# Fitting an antibody to the strands and loops of YabP

This site on YabP, a sporulation protein from Clostridiaceae, mixes greasy valines and a phenylalanine with charged glutamates, aspartates and lysines. A binder has to cover the nonpolar surface while leaving the charges either water or a partner.

Target sequence: MEGEKNINRFDKHSIKLDARKKLELTGVVEVISFSEESVTLETCMGGLLIKGSNMKVSVLNVENGDMCIDGFINSLAYVSKDKTKKESILKKMFK

Starting antibody Fv: VH: QVQLVQSGAEVKKPGSSVKVSCKASGYTFKKHYMHWVRQAPGQGLEWMGIITPKNGLTYYNQRFKGRVTITADESTSTAYMELSSLRSEDTAVYYCARLDNKTNSLDYWGQGTLVTVSS VL: DIVMTQTPLSLSVTPGQPASISCRSSQSLVFFRGDQLLHWYLQKPGQSPQLLIYKASNRASGVPDRFSGSGSGTDFTLKISRVEAEDVGVYYCMQGLYMPFTFGQGTKLEIK

Modelled complex:
Amino acid sequence: MEGEKNINRFDKHSIKLDARKKLELTGVVEVISFSEESVTLETCMGGLLIKGSNMKVSVLNVENGDMCIDGFINSLAYVSKDKTKKESILKKMFK
Amino acid sequence: QVQLVQSGAEVKKPGSSVKVSCKASGYTFKKHYMHWVRQAPGQGLEWMGIITPKNGLTYYNQRFKGRVTITADESTSTAYMELSSLRSEDTAVYYCARLDNKTNSLDYWGQGTLVTVSS
Amino acid sequence: DIVMTQTPLSLSVTPGQPASISCRSSQSLVFFRGDQLLHWYLQKPGQSPQLLIYKASNRASGVPDRFSGSGSGTDFTLKISRVEAEDVGVYYCMQGLYMPFTFGQGTKLEIK
């Protein structure tokens, strides 16, 4: 039996941003933190920092990694896949 | 056999705090978000907040203005909701409820815990 | 916050007759792949709420098929084709799309 293929993780991470207000994400592994101004996620393609205003988040669907954010989106930034580097970089970016 | 069993009823004075427990069984505790919902006598349902038992990440309804603290102990499969600075309008039945991963709905609810705040 | 509005707020029904409850949200409840994150709960007298319908139209396990849900976007309906005595209680719609999750005011169903 072939085990879990990384193809599903790579194929499943996507983002769709509509009018800079509705952000739909797939391939989200974990929500690290969130607020109305900042959402930090782990995705199968690396860490992702989202900044904006008046952001509301949906619950992460743990079965398929689906998540929505509604608000005004200012930026999205990917960070290193290395866990130790990711934590350090994310701490710097939260300043 | 999913079960959510809550602690017993409490009578509290204004200005004090209450902490309600919710013991989960019949599923993998860390895989499901736990929600808290309250219901004042004769009133509708009011969502209070959520915790992910895996990492302790929480989100609270802002109408409680930091008076709510939700925690979880994975080793005992127990979630807790603490409400501080109690007022008479906090008299309510407090429920824990599990989020179902497939449906994104609250599929199992605790039996409820009556908290009475009286002067 | 997403406001959920139910109508009517109370309903008195002769046994065996149909009943219909409307729920309207202040914004669209469409999630990925067209899922409608609108759920219906029944709270029988003296009991905790129980899930009836999830994602607008899907019956929860053990719910009789006389209960059905429909609607899309912002307008949703719960129907009971033949009301029975055990159907008494308060019905709530809930949106589960964006936090804070919000409920309708409730619709009290009574038998006359």

Every structure here is a computer model, and every binding outcome is predicted from those models rather than measured. Binder residues are marked HC (heavy chain) or LC (light chain), and unmarked residues belong to the target. Numbering is sequential along each chain. Each trial edits the baseline, the best design so far.

## CDR-L1 and the surface around Asp66

Problem: Does LC F32M improve or worsen binding?

Solution: It improves predicted binding and becomes the baseline. LC Phe32 lies against Glu24, Leu25, Thr26, Asp66, Met67 and Cys68, and methionine keeps all but Thr26. Its flexible chain may let the light chain settle better: LC Phe31 now reaches Val59, and LC Leu97 forms a backbone hydrogen bond with it, while HC Tyr33 and HC Leu99 let go.

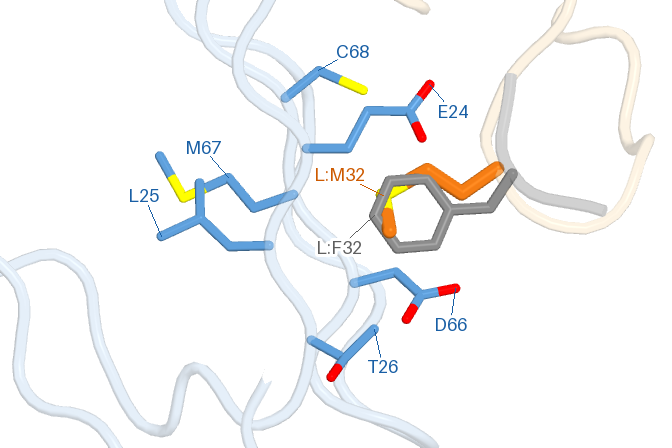
LC F32M beside Glu24, Thr26 and Met67, with the old side chain gray, the new one orange and target residues blue. In every panel, a dashed line is a polar contact in that particular model; the text counts only contacts that most of the models share.

Problem: Gain, loss or no change from LC F31W?

Solution: No change is predicted, so the baseline stays. Tryptophan keeps the phenylalanine's contacts with Asp66, Met67 and Cys68 and trades Val59 for Ser58. Either aromatic side chain seems able to cover this patch.

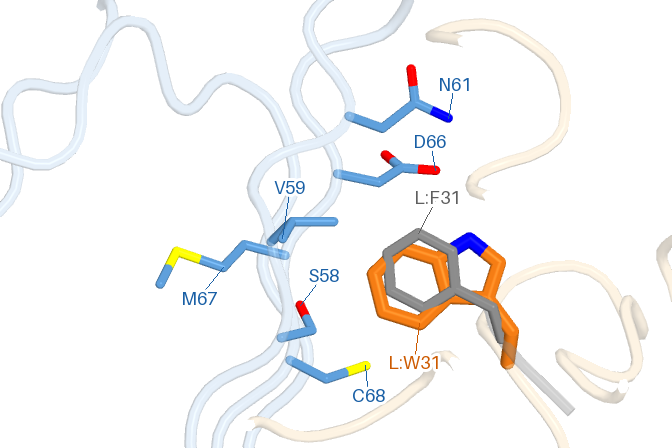
LC F31W near Ser58, Val59, Asp66 and Cys68.

Problem: What does LC R33G do to the interaction?

Solution: It loosens the predicted interaction greatly and is dropped. LC Arg33 rests against Asn64 and forms a salt bridge with Asp66. Glycine offers no side chain and makes loops more flexible. Either could hurt, but the variant cannot be placed reliably on the target, so its contacts are unknown.

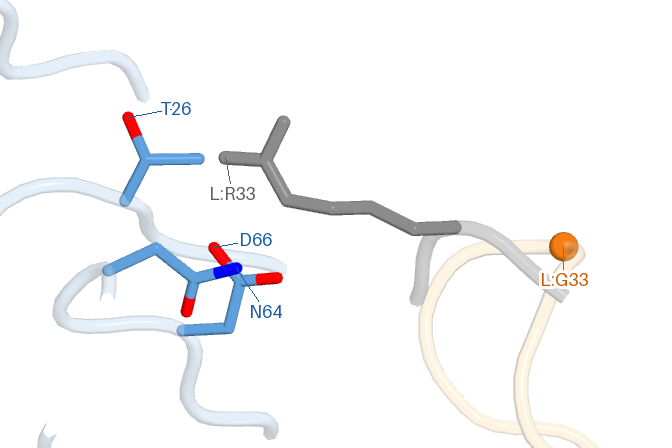
LC R33G laid onto the earlier design's pose, near Thr26, Asn64 and Asp66.

Problem: Could LC R33H boost affinity?

Solution: No, predicted binding stays level, and arginine is kept. Histidine replaces the salt bridge with a hydrogen bond to Asp66. Together with the glycine result, this suggests that a polar partner for Asp66 matters more than a full positive charge.

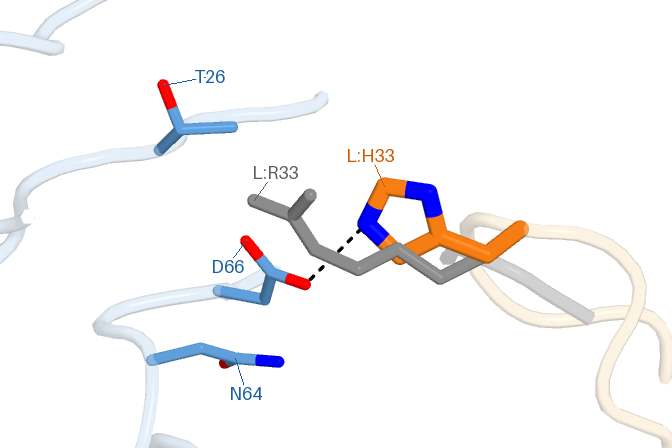
LC R33H beside Asn64 and Asp66.

## CDR-H2 beside Val31

Problem: Where does the HC L57A variant stand relative to the baseline?

Solution: Ahead in predicted binding, so it is carried forward. Leucine presses against Val31 and Phe34, whereas alanine only grazes Val31 and Ile32. Removing bulk may let other parts sit better: HC Tyr33 regains Val59, and LC Met99 packs against Val57 and Val59, although LC Phe31 and LC Leu97 lose Val59.

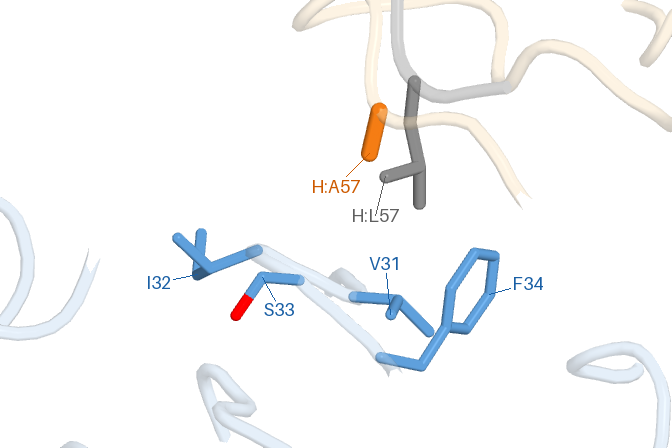
HC L57A near Val31, Ile32 and Phe34.

## The CDR3 loops along Lys56 to Asn61

Problem: Can you tell whether LC Y98G improves or worsens binding?

Solution: It worsens predicted binding sharply, and tyrosine stays. The ring spans Lys56, Val57, Ser58, Cys68 and Asp70, while glycine merely brushes Val57 and Ser58. LC Met32 also loses Met67 and Cys68, and LC Phe101 loses Val59, suggesting that the tyrosine steadies the surrounding interface.

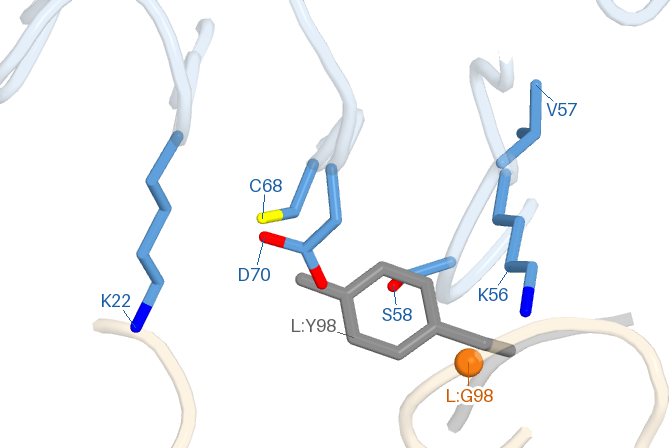
LC Y98G among Lys56, Val57, Ser58, Cys68 and Asp70.

Problem: Gain, loss or no change from HC N104L?

Solution: A predicted gain, and the new baseline. Asparagine hardly reaches Asn61, but leucine packs against both Asn61 and Val59. A nonpolar side chain plausibly suits the valine better than an amide does. LC Phe31 and the LC Leu97 backbone return to Val59 as HC Tyr33 and LC Met99 leave it.

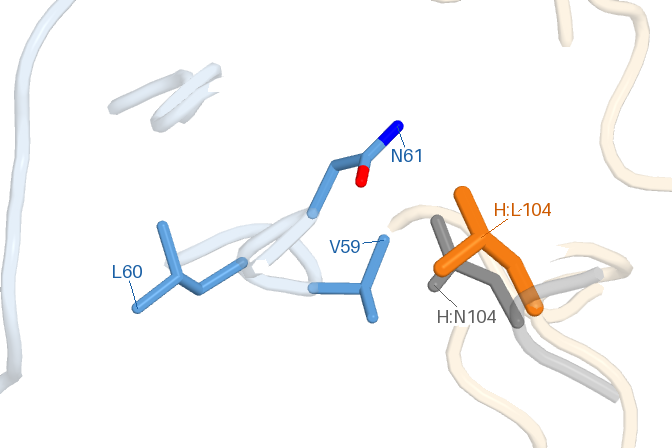
HC N104L beside Val59, Leu60 and Asn61.

## The heavy chain around Phe34

Problem: Say what HC Y33W does to the interaction.

Solution: Nothing notable is predicted, and the baseline holds. Tyrosine skims Val31 and Leu60, while the larger tryptophan packs against both and against Phe34. HC Asn101 and HC Lys102 lose Glu63, which may cancel the benefit.

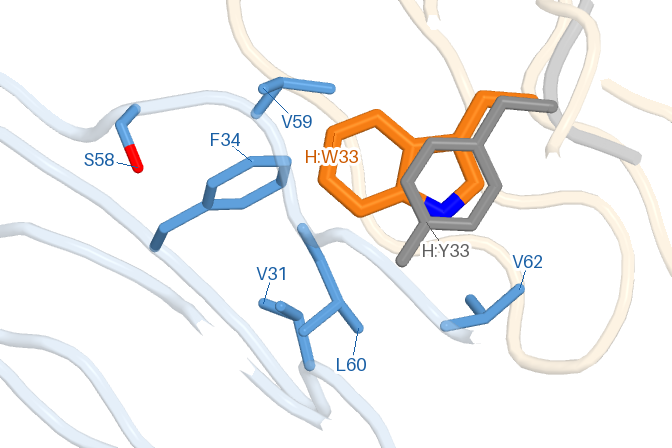
HC Y33W near Val31, Phe34 and Leu60.

Problem: Could HC T58M strengthen binding?

Solution: No, binding is expected to stay level, so threonine remains. Both side chains only graze Phe34. A salt bridge appears between HC Lys102 and Glu63, with no evident benefit.

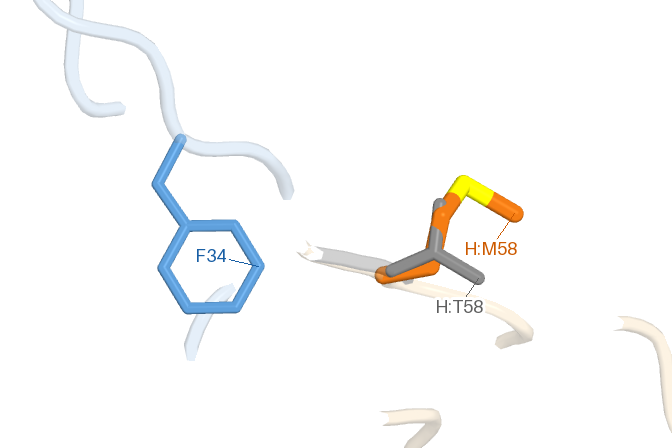
HC T58M beside Phe34.

Problem: Where does HC T58W place the binder relative to the baseline?

Solution: Level in predicted binding, so it is not kept. Tryptophan turns a glancing contact with Phe34 into packing against Val31, Phe34 and Val57. However, LC Met99 loses Phe34 and LC Asp1 loses its salt bridge to Lys56, so the trade may be even.

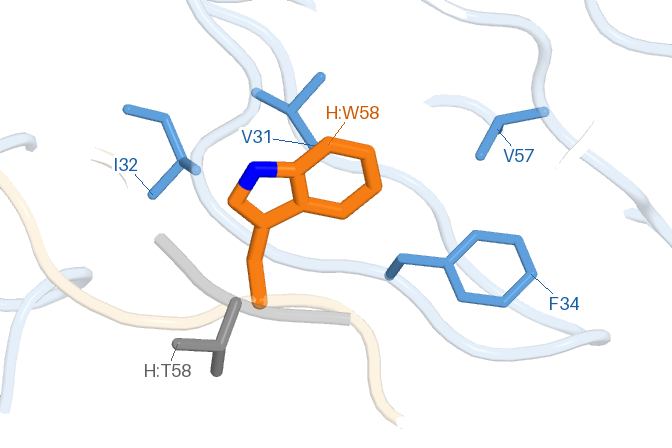
HC T58W near Val31, Phe34 and Val57.

## Both chains around Val59

Problem: Can you tell whether LC F31P improves or worsens binding to the target?

Solution: It worsens predicted binding, and the edit is dropped. Phenylalanine covers Val59, Asp66, Met67 and Cys68, whereas proline makes no lasting contact. Since tryptophan is tolerated, the likely cost is the lost aromatic surface, perhaps compounded by proline's constraint on the backbone.

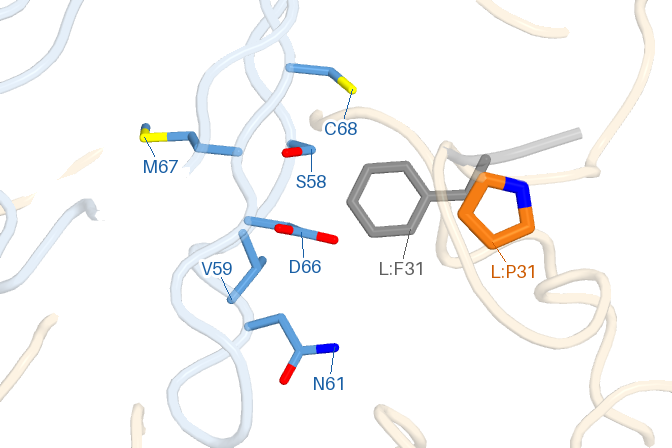
LC F31P near Val59, Asp66, Met67 and Cys68.

Problem: Gain, loss or no change from HC L104S?

Solution: A predicted loss, so leucine stays. Serine gives up the packing against Val59 and Asn61, and LC Phe31 and LC Leu97 also lose Val59. Both serine and asparagine trail leucine, which points to a preference for nonpolar bulk here.

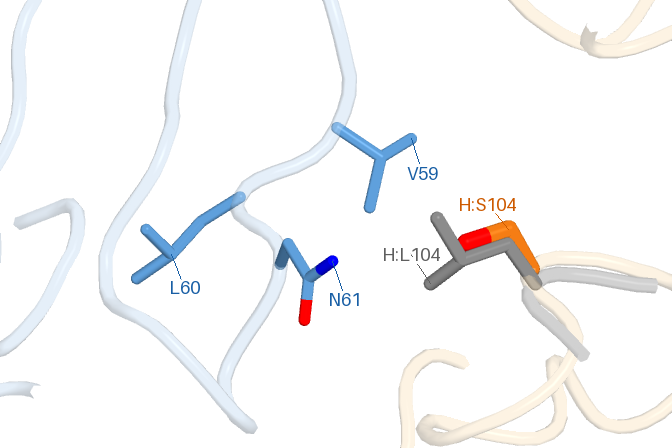
HC L104S beside Val59 and Asn61.

Problem: What does LC M99F do to the interaction?

Solution: The modelled interaction holds, and methionine is retained. Phenylalanine keeps the Phe34 contact and the backbone hydrogen bond with Val57, and adds packing against Ser58 and Val59. That bond uses no side-chain atoms, which may explain why either residue serves.

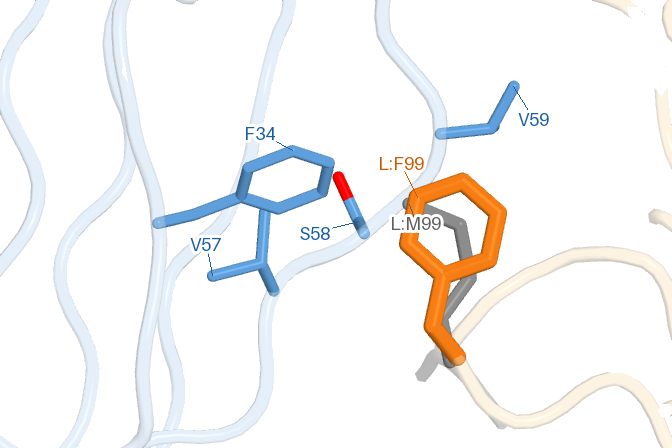
LC M99F among Phe34, Val57, Ser58 and Val59.

Problem: Could LC G96R boost affinity?

Solution: No, it reduces predicted binding and is set aside. Glycine scarcely touches Val59. Arginine packs against it, but HC Leu104, LC Phe31 and the LC Leu97 backbone all lose their hold there. The long, charged side chain probably crowds out better-suited partners.

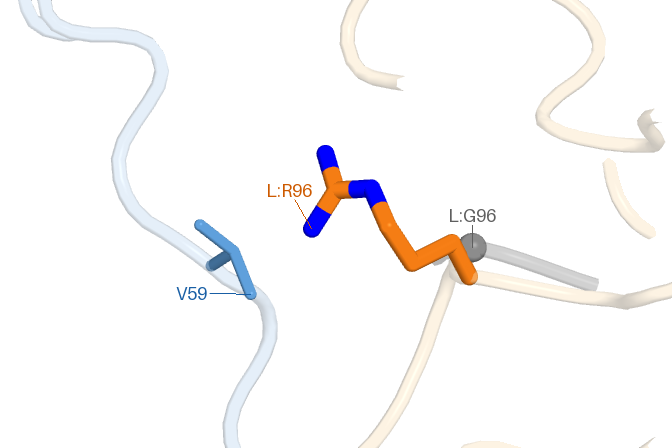
LC G96R beside Val59.

## The edges of CDR-H1 and CDR-H2

Problem: Where does the HC Y33V variant stand against the baseline?

Solution: Level in the prediction, so tyrosine stays. Its light touch on Val31 and Leu60 disappears, and valine finds no steady partner. With valine, tyrosine and tryptophan faring alike, this position seems to contribute little.

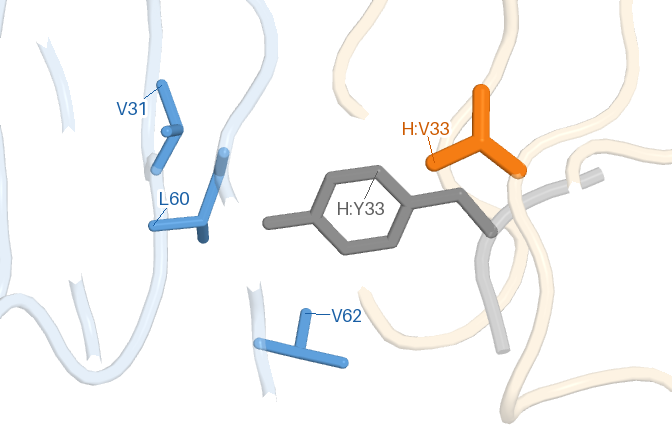
HC Y33V near Val31, Leu60 and Val62.

Problem: Does HC K54R improve or worsen binding?

Solution: Neither; it is predicted to be neutral and is not kept. Lysine only brushes Glu30, while arginine forms a salt bridge with it. The pairing may do little more than repay the cost of taking water from both charges.

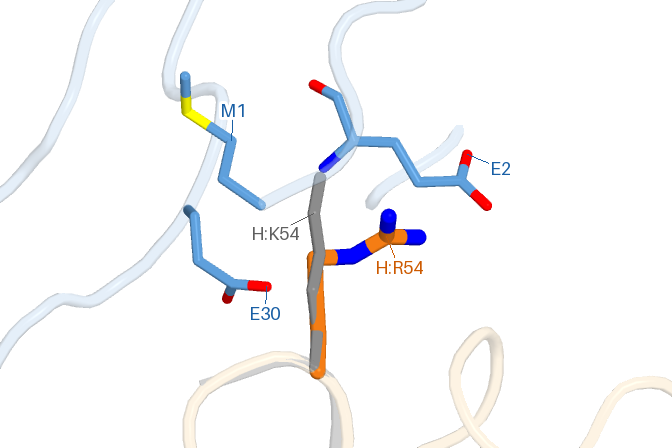
HC K54R near Met1, Glu2 and Glu30.

Problem: Gain, loss or no change from HC K31Q?

Solution: No computed change, and the baseline stands. Lysine has no stable contact and glutamine just grazes Glu2, so the position is probably too peripheral to matter.

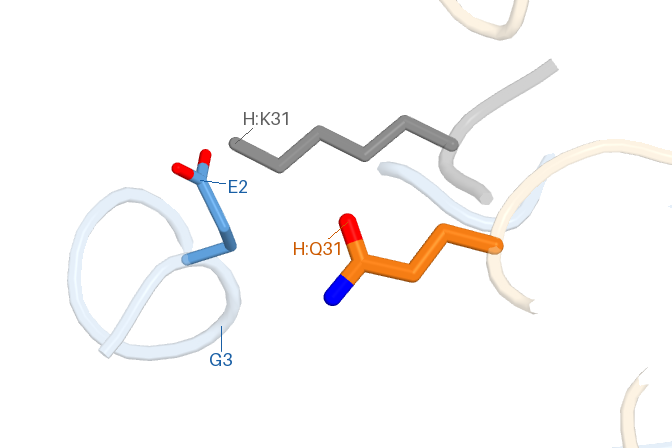
HC K31Q near Glu2 and Gly3.

## The whole interface

The best design carries LC F32M, HC L57A and HC N104L. It is predicted to bind far better than the start, and its interface is modelled with confidence.

Final sequence: VH: QVQLVQSGAEVKKPGSSVKVSCKASGYTFKKHYMHWVRQAPGQGLEWMGIITPKNGATYYNQRFKGRVTITADESTSTAYMELSSLRSEDTAVYYCARLDNKTLSLDYWGQGTLVTVSS VL: DIVMTQTPLSLSVTPGQPASISCRSSQSLVFMRGDQLLHWYLQKPGQSPQLLIYKASNRASGVPDRFSGSGSGTDFTLKISRVEAEDVGVYYCMQGLYMPFTFGQGTKLEIK

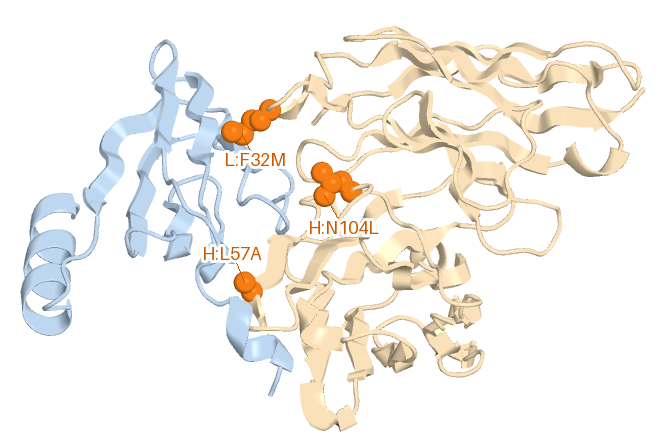
The final complex, with the target pale blue, the binder pale orange and the side chains that differ from the start as orange spheres.

The predictions favor a light chain that covers the surface around Cys68 with tyrosine at LC 98, an aromatic residue at LC 31, and methionine over phenylalanine at LC 32. They also favor a polar partner for Asp66 at LC 33, either arginine or histidine. At LC 99, methionine or phenylalanine can cover Phe34 while the backbone pairs with Val57. On the heavy chain, the models prefer nonpolar leucine at HC 104, against Val59, and a small side chain at HC 57.

The choices predicted to weaken binding are glycine at LC 33 or LC 98 above all, then proline at LC 31, a small polar residue at HC 104 and arginine at LC 96. Extra contact at HC 33, HC 54 or HC 58 brings no predicted gain, so weigh any new contact against what it costs elsewhere.